# Fitting a helical minibinder to a BFN domain

How do you cover an oily patch of protein when polar groups and charges sit right beside it? That is the problem posed by our target, a BFN domain-containing protein from Bacteroidota. The site mixes hydrophobic side chains with glutamates, amides and exposed backbone, spread across strands, helices and loops.

The target sequence, which may be one domain of the protein: MQVELEILGLSNSQAQTGSFALILGEVNGKRRLPIIIGMFEAQAIAIEIEKIRPNRPMTHDLFRSLAEAFDISVQKVIISDLREGVFYAQLICERDGQMEVIDARPSDAIAIAIRFDAPIFAEESVMDEAGIVIHDESEESMEEVAAGQRSESFEEQLKHTPTDQLQKMLEEALEKEDYERAAKIRDELNRRN

The starting binder, 63 residues long: GPLSEETMARIFMLFLIAFRLLRRMAERAEEEGDEGAEFVKEMLEELKEMMREFLEMVERQQQ

Predicted starting complex, target first:
Amino acid sequence: MQVELEILGLSNSQAQTGSFALILGEVNGKRRLPIIIGMFEAQAIAIEIEKIRPNRPMTHDLFRSLAEAFDISVQKVIISDLREGVFYAQLICERDGQMEVIDARPSDAIAIAIRFDAPIFAEESVMDEAGIVIHDESEESMEEVAAGQRSESFEEQLKHTPTDQLQKMLEEALEKEDYERAAKIRDELNRRN
Amino acid sequence: GPLSEETMARIFMLFLIAFRLLRRMAERAEEEGDEGAEFVKEMLEELKEMMREFLEMVERQQQ
Repeated sequence: MQVELEILGLSNSQAQTGSFALILGEVNGKRRLPIIIGMFEAQAIAIEIEKIRPNRPMTHDLFRSLAEAFDISVQKVIISDLREGVFYAQLICERDGQMEVIDARPSDAIAIAIRFDAPIFAEESVMDEAGIVIHDESEESMEEVAAGQRSESFEEQLKHTPTDQLQKMLEEALEKEDYERAAKIRDELNRRN
Repeated sequence: GPLSEETMARIFMLFLIAFRLLRRMAERAEEEGDEGAEFVKEMLEELKEMMREFLEMVERQQQ
């Protein structure tokens, strides 16, 4: 079961310096999906949204040109899975009636998809796991909602997580340069000593 | 000298904030028929040009 999303914007990521939160929202619902992405991918998305035309094609413009040169169209992107804190996406492409599924990071998939005006979807399971329900949206900032809900729920989960799993989670957070998350995991590990 | 990755990210975030603010101002001005709508559109075009220049600078630092 897939739900359609729209890009609501880009905001600060408190998770790590140099990272941005891409905020997606349900077209026909109240859930939002924050995805942490890098600066260059955020720039690619912002450029297309704001209709800025660089003097030279950027990477995702080049992908659009290459695809068009060979009559490939991008039909949609699906944020298909969330495994160990990592989102997976699929570009659904078509050429001469043949459909192909291409694995991609959500940031790249979305940057490509918007250059084709292709719709964005997520699997219901992804929204169930990582979606944030917003009730009084007009009174909250995007940054507060993303950070606040995850921080509270995450810290509570840490207290019940086995120590060996916490050590794995810490390594993953550091690898992703998610230092706020890493600090919270380390604080819980230190509390147990 | 070259800007740090942290500084480039902060400057980029300032552009994002400015775009969001000016777009809201443009939408409100159009709904109200305000004379300021054209001024806001001119500011948006200037902001786009500044963003283009910033992106070129970032690209040159990466080679």

All structures and binding effects here are computed rather than measured, so they may be mistaken.

At the start, binder helix 1 lays A9, F12, M13 and L16 around target F20, while binder R23 pairs with target E50. Helix 2 follows the target loop from I52 to N55. Each design is made from the running best, initially this starting binder, and compared with it.

## The central patch and its neighboring loop

Q: Are F12P and F19H together predicted to strengthen the binder's hold?

A: No, predicted binding gets much weaker. Binder F12 originally nestles among target F20, A42, Q43 and A46, and binder F19 lies against target E50 and I52. The variant cannot be placed reliably. Proline probably disrupts helix 1 as well as removing a ring, though the more polar histidine may contribute.

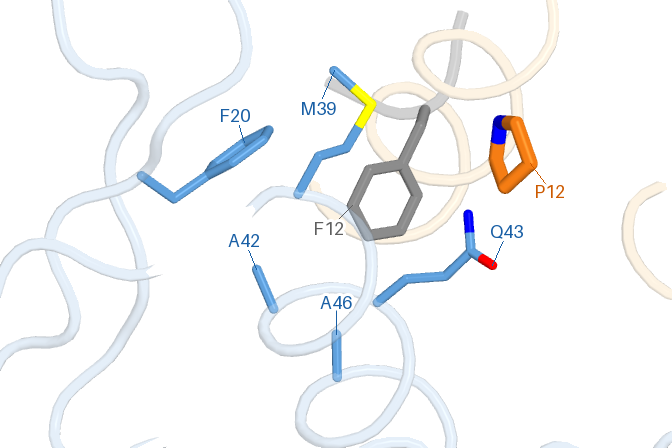
F12P beside target F20, M39, A42, Q43 and A46, with the old side chain in gray, the new in orange and target residues in blue. Dashes in these pictures mark polar contacts in a single prediction; the text counts only contacts that most of the models share.

Q: Should K48F be considered a predicted downgrade from the running best?

A: Yes, a large one. On helix 2, binder K48 touches target I52 and hydrogen-bonds to the backbone of target E50. Phenylalanine's side chain cannot make that bond, a possible reason, although there is no dependable model of this complex to check.

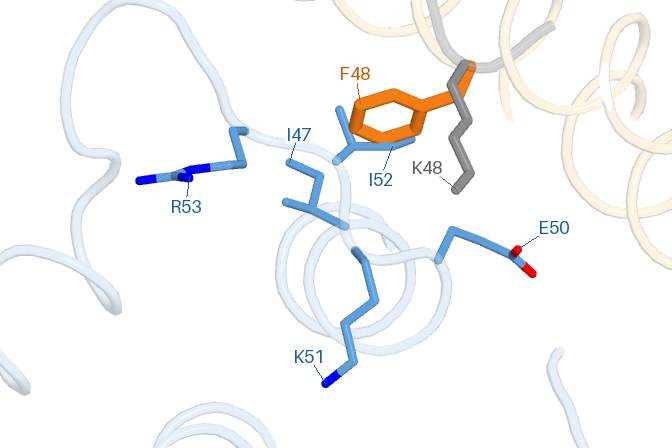
K48F laid onto the earlier design's pose, near target I47, E50, K51, I52 and R53.

Q: Does M13R gain or lose predicted affinity?

A: Neither; predicted affinity is about the same, and M13 stays. Methionine rests on target strand residues S11, N12 and F20, and arginine keeps the latter two. Its long carbon stem may stand in for methionine.

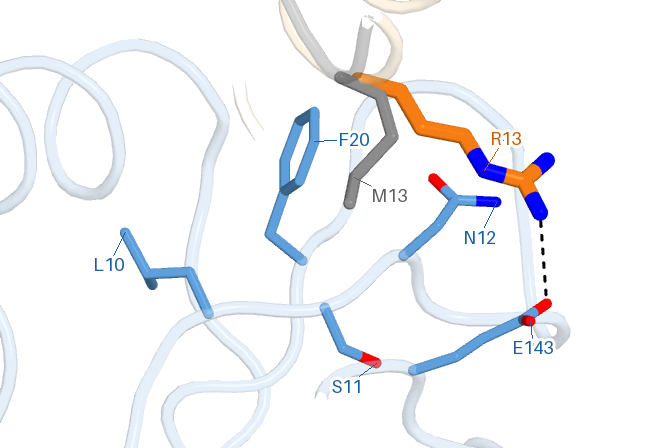
M13R near target L10, S11, N12, F20 and E143.

Q: Do F19N, K48S and Q62N tighten the modelled grip?

A: No, modelled binding is far weaker. Binder F19 and K48 both meet target E50 and I52, whereas binder Q62 has no steady partner. Short polar replacements plausibly leave target I52 uncovered, but the variant's placement is uncertain and the substitutions cannot be judged separately.

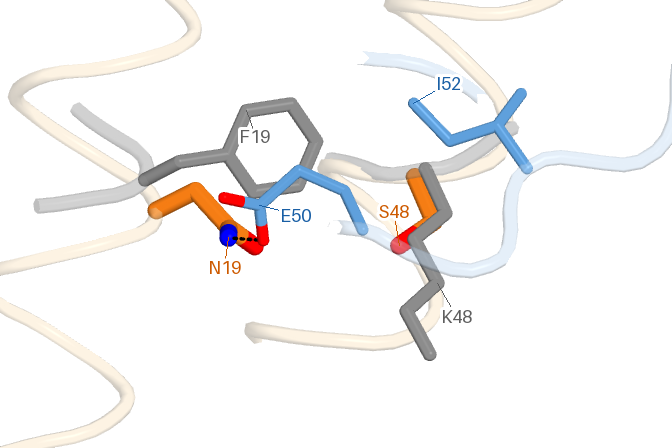
F19N and K48S beside target E50 and I52.

Q: Is L55V expected to be a downgrade?

A: No, it is a predicted upgrade and becomes the running best. Leucine at this helix 2 position touches target Q43 and I47; valine meets target M58 instead. Binder R52 and E56 now reach target P54, and binder E56 gains a hydrogen bond to the backbone of target N55. The smaller side chain may let the helix settle closer to the loop.

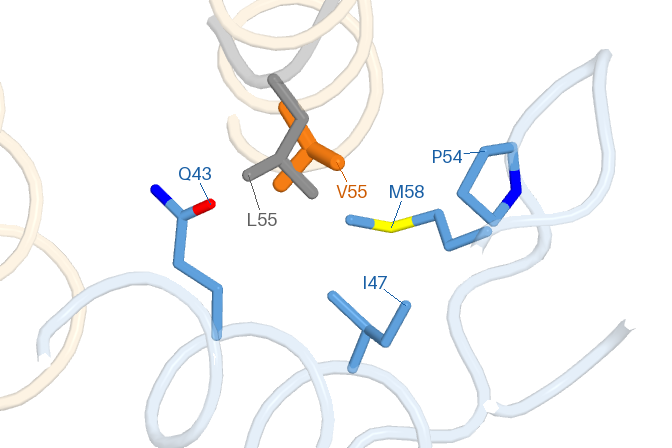
L55V among target Q43, I47, P54 and M58.

Q: Does combining L16F, M51L and R52V raise or lower computed affinity?

A: It lowers computed affinity sharply. In the running best, binder L16 touches target L10 and F20, binder M51 touches target I52, and binder R52 lies along target I52, R53 and P54. Valine may be too short to follow that loop, but without a trustworthy structure the cause stays open.

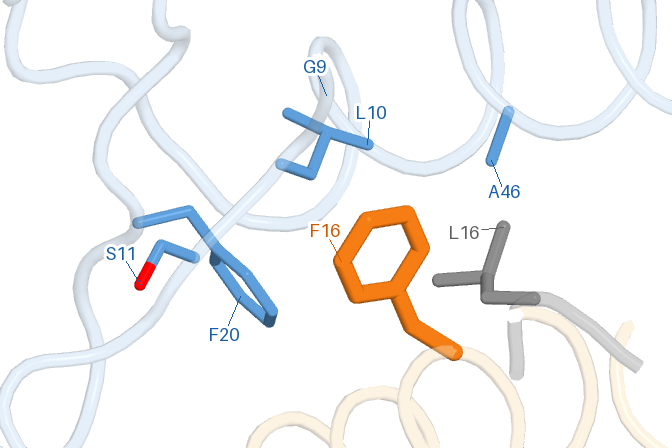
L16F near target G9, L10, S11, F20 and A46.

## The rim around target M39 and F40

Q: Do M43A and Q62R strengthen predicted binding?

A: Yes, predicted binding improves, and both carry forward. Binder position 43 has no steady target contact before or after. Near the end of helix 2, Q62 by now rests on target F40, as does its replacement. Elsewhere, binder R20 gains a salt bridge to target E139. The local contacts do not explain the gain or show which substitution matters.

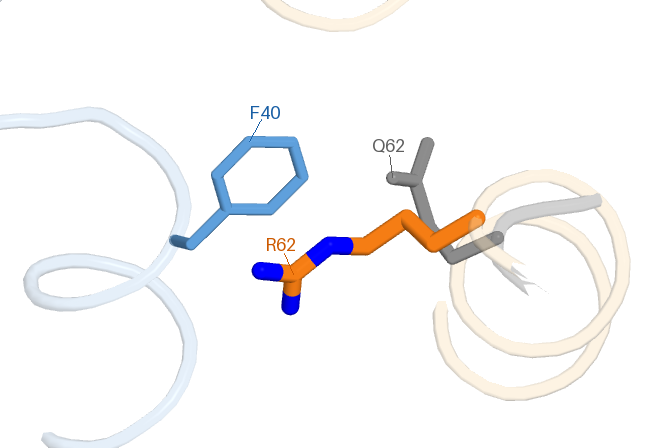
Q62R beside target F40.

Q: Should the design with E5F, M13W and R52K count as a predicted downgrade?

A: No, it is a predicted upgrade, and all three join the running best. Binder E5 only grazes target M39 and F40, while phenylalanine settles against both and against target G18. A ring plausibly suits this oily rim better than a carboxylate.

Binder W13 retains methionine's partners, and binder K52 keeps arginine's loop contacts while adding a hydrogen bond to target N55. Binder E56 also gains a bond to that asparagine, and binder R20 switches its salt bridge from target E139 to E143. No single substitution can claim the credit.

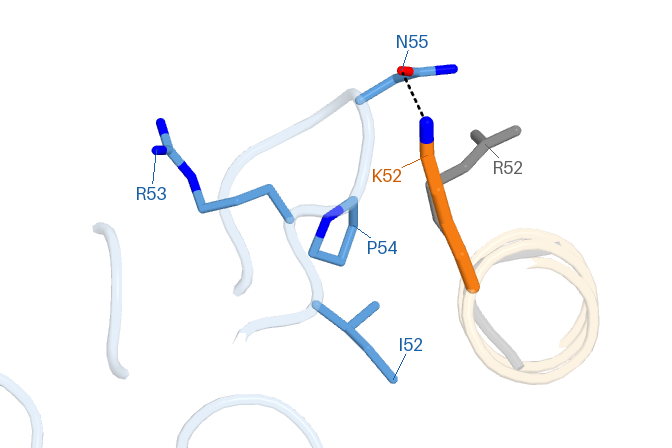
R52K along target I52, R53, P54 and N55.

## Packing at the strands and the loop

Q: Do A9M, F12L and M51P gain or lose modelled affinity?

A: They lose a great deal of modelled affinity. Binder A9 and F12 originally flank target F20, and binder M51 meets target I52. No convincing arrangement emerges for the variant. Crowding by methionine, loss of the ring and a proline within helix 2 are all plausible causes.

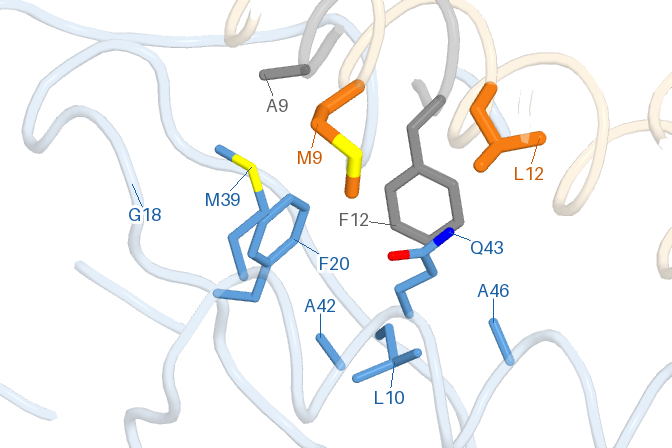
F12L and A9M near target L10, G18, F20, M39, A42, Q43 and A46.

Q: Are R20K and K52F expected to strengthen the hold?

A: No, expected binding is much weaker. Binder R20 touches target M142 and pairs with target E143, whereas lysine merely brushes target E139. Binder F52 still covers the loop, but neither it nor binder E56 bonds to the side chain of target N55. Binder V55 picks up target Q43, while binder A9 leaves target F20. Lost polar bonds and shifted packing may both matter.

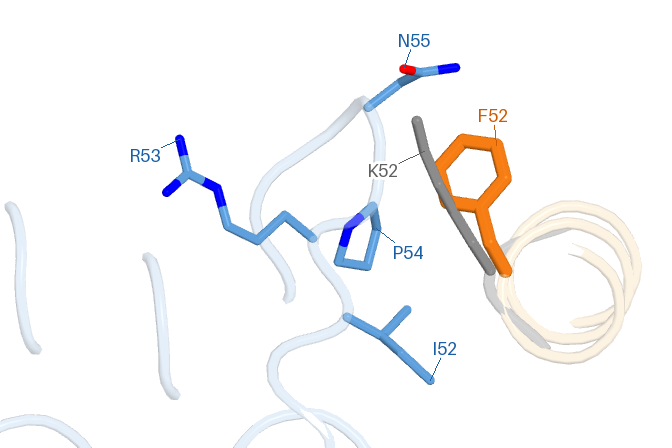
K52F along target I52, R53, P54 and N55.

Q: Do W13H, M51L and R62F amount to a computed downgrade?

A: Yes, a severe one. Histidine keeps target N12 but gives up target S11 and F20. Binder L51 still touches target I52, while binder F62 loses target F40. Binder A9's packing, R20's salt bridge and K52's hydrogen bond also disappear. Poorer coverage of target F20 is a reasonable suspect, since methionine, arginine and tryptophan at binder position 13 all reach it.

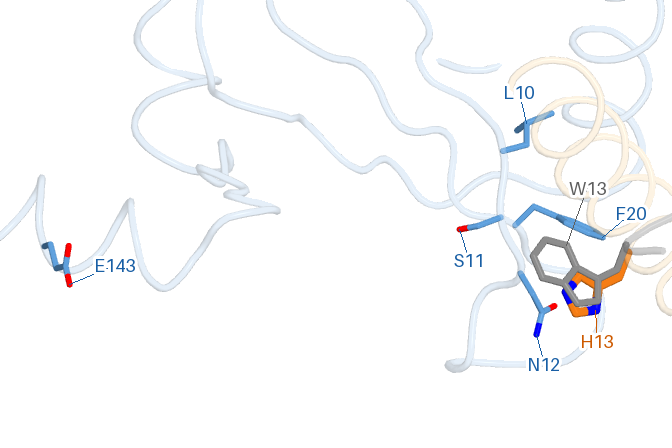
W13H near target L10, S11, N12, F20 and E143.

Q: Is affinity predicted to rise or fall with F12V and E56G?

A: It is predicted to fall steeply. Valine touches target F20 and M39 but no longer reaches target A42, Q43 and A46. Glycine gives up the glutamate's contacts with target P54 and N55 and may loosen helix 2, and binder E59 loses target M58. New contacts with target G18, Q43 and I47 apparently cannot compensate.

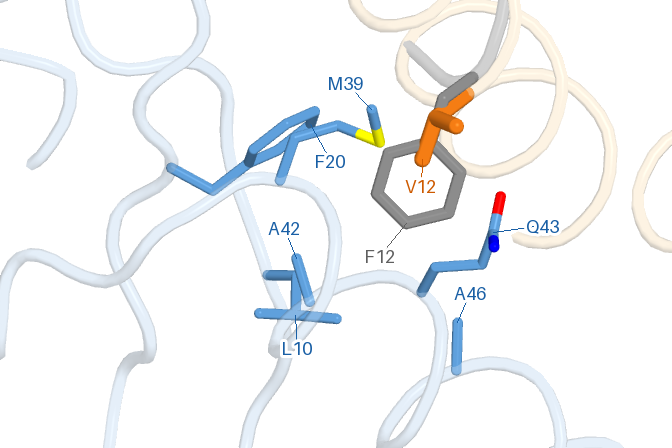
F12V among target L10, F20, M39, A42, Q43 and A46.

## Along helix 1, from target E50 to L10

Q: Do R23K, A26I and E46K strengthen modelled binding?

A: No, modelled binding stays roughly where it was, and none is kept. Lysine preserves arginine's salt bridge to target E50, and binder positions 26 and 46 make no steady target contact either way. Binder R20's bridge to target E143 disappears, suggesting that this pairing is dispensable.

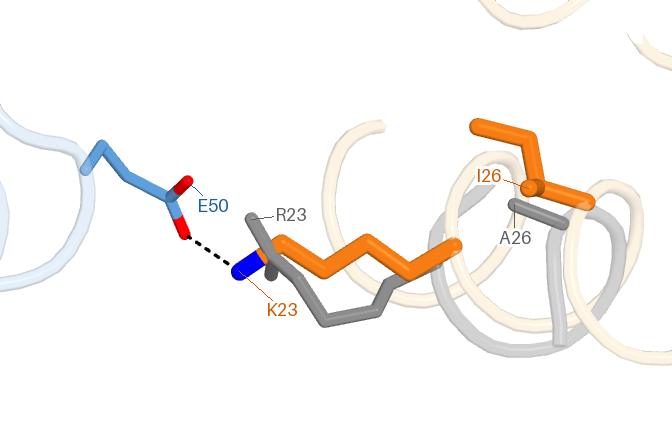
R23K and A26I shown with target E50.

Q: Is the pairing of L16F and E56R a predicted step down?

A: Yes, a large one. Phenylalanine keeps leucine's contacts with target L10 and F20 and adds target A42 and A46. Arginine, however, only skims target N55, where glutamate makes hydrogen bonds. Elsewhere the binder gains a backbone bond to target R53 and contact with target Q43, but loses its bridge to target E143 and binder E59's contact with target M58. The ring may wedge the surfaces apart, or the weakened loop contact may dominate.

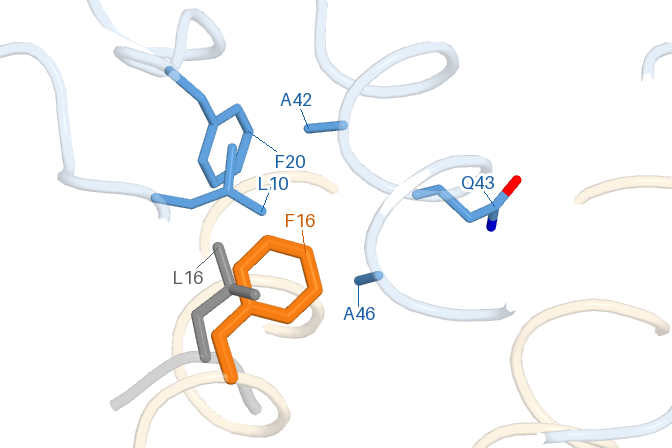
L16F among target L10, F20, A42, Q43 and A46.

Q: Does I17L gain or lose computed affinity?

A: Neither; computed affinity is essentially conserved, and I17 stays. Neither side chain steadily touches the target from this helix 1 position, which probably explains why the swap matters so little.

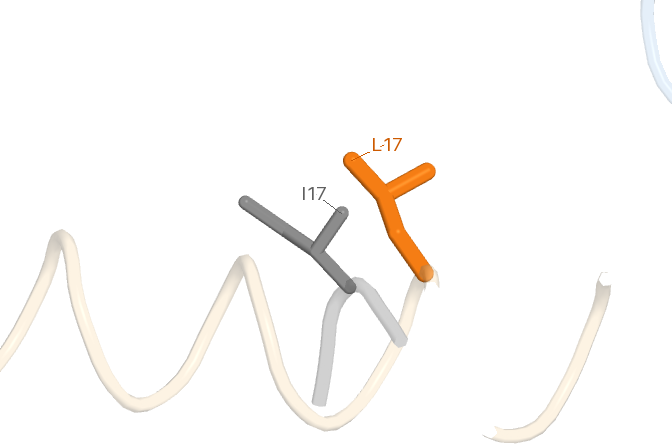
I17L, with no target residue close enough to be drawn.

## The whole interface

The best design overall carries E5F, M13W, M43A, R52K, L55V and Q62R. It is predicted to bind far better than the start, and its interface is modelled with confidence.

Its sequence: GPLSFETMARIFWLFLIAFRLLRRMAERAEEEGDEGAEFVKEALEELKEMMKEFVEMVERQRQ

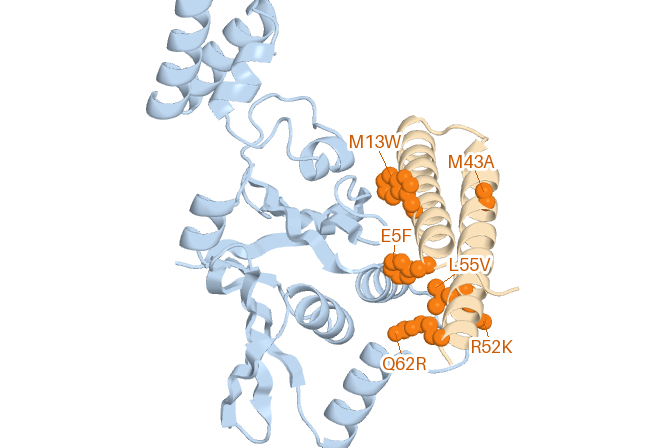
The final complex, with the target in pale blue, the binder in pale orange and side chains that differ from the start as orange spheres.

So what does this target want? On binder helix 1, the predictions favor a hydrophobic face around target F20: small A9, aromatic F12, aliphatic L16 and a long or broad side chain at 13. Binder F5 extends that face to target M39 and F40, though its benefit is seen only in combination. Beside target E50, they favor keeping binder F19 and a positive charge at 23.

On binder helix 2, they favor K48 and M51 against target I52, hydrogen-bonding K52 and E56 at target N55, and R62 against target F40. Compact binder V55, facing target M58, is the one gain traced to a single substitution.

The predictions argue against phenylalanine at binder position 48. Less decisively, since these substitutions come in groups, they also discourage proline or glycine within the helices, smaller side chains at 12 and 19, phenylalanine at 16, and hydrophobic replacements at 52. The favored binder covers the oily center closely and keeps polar partners for the loop.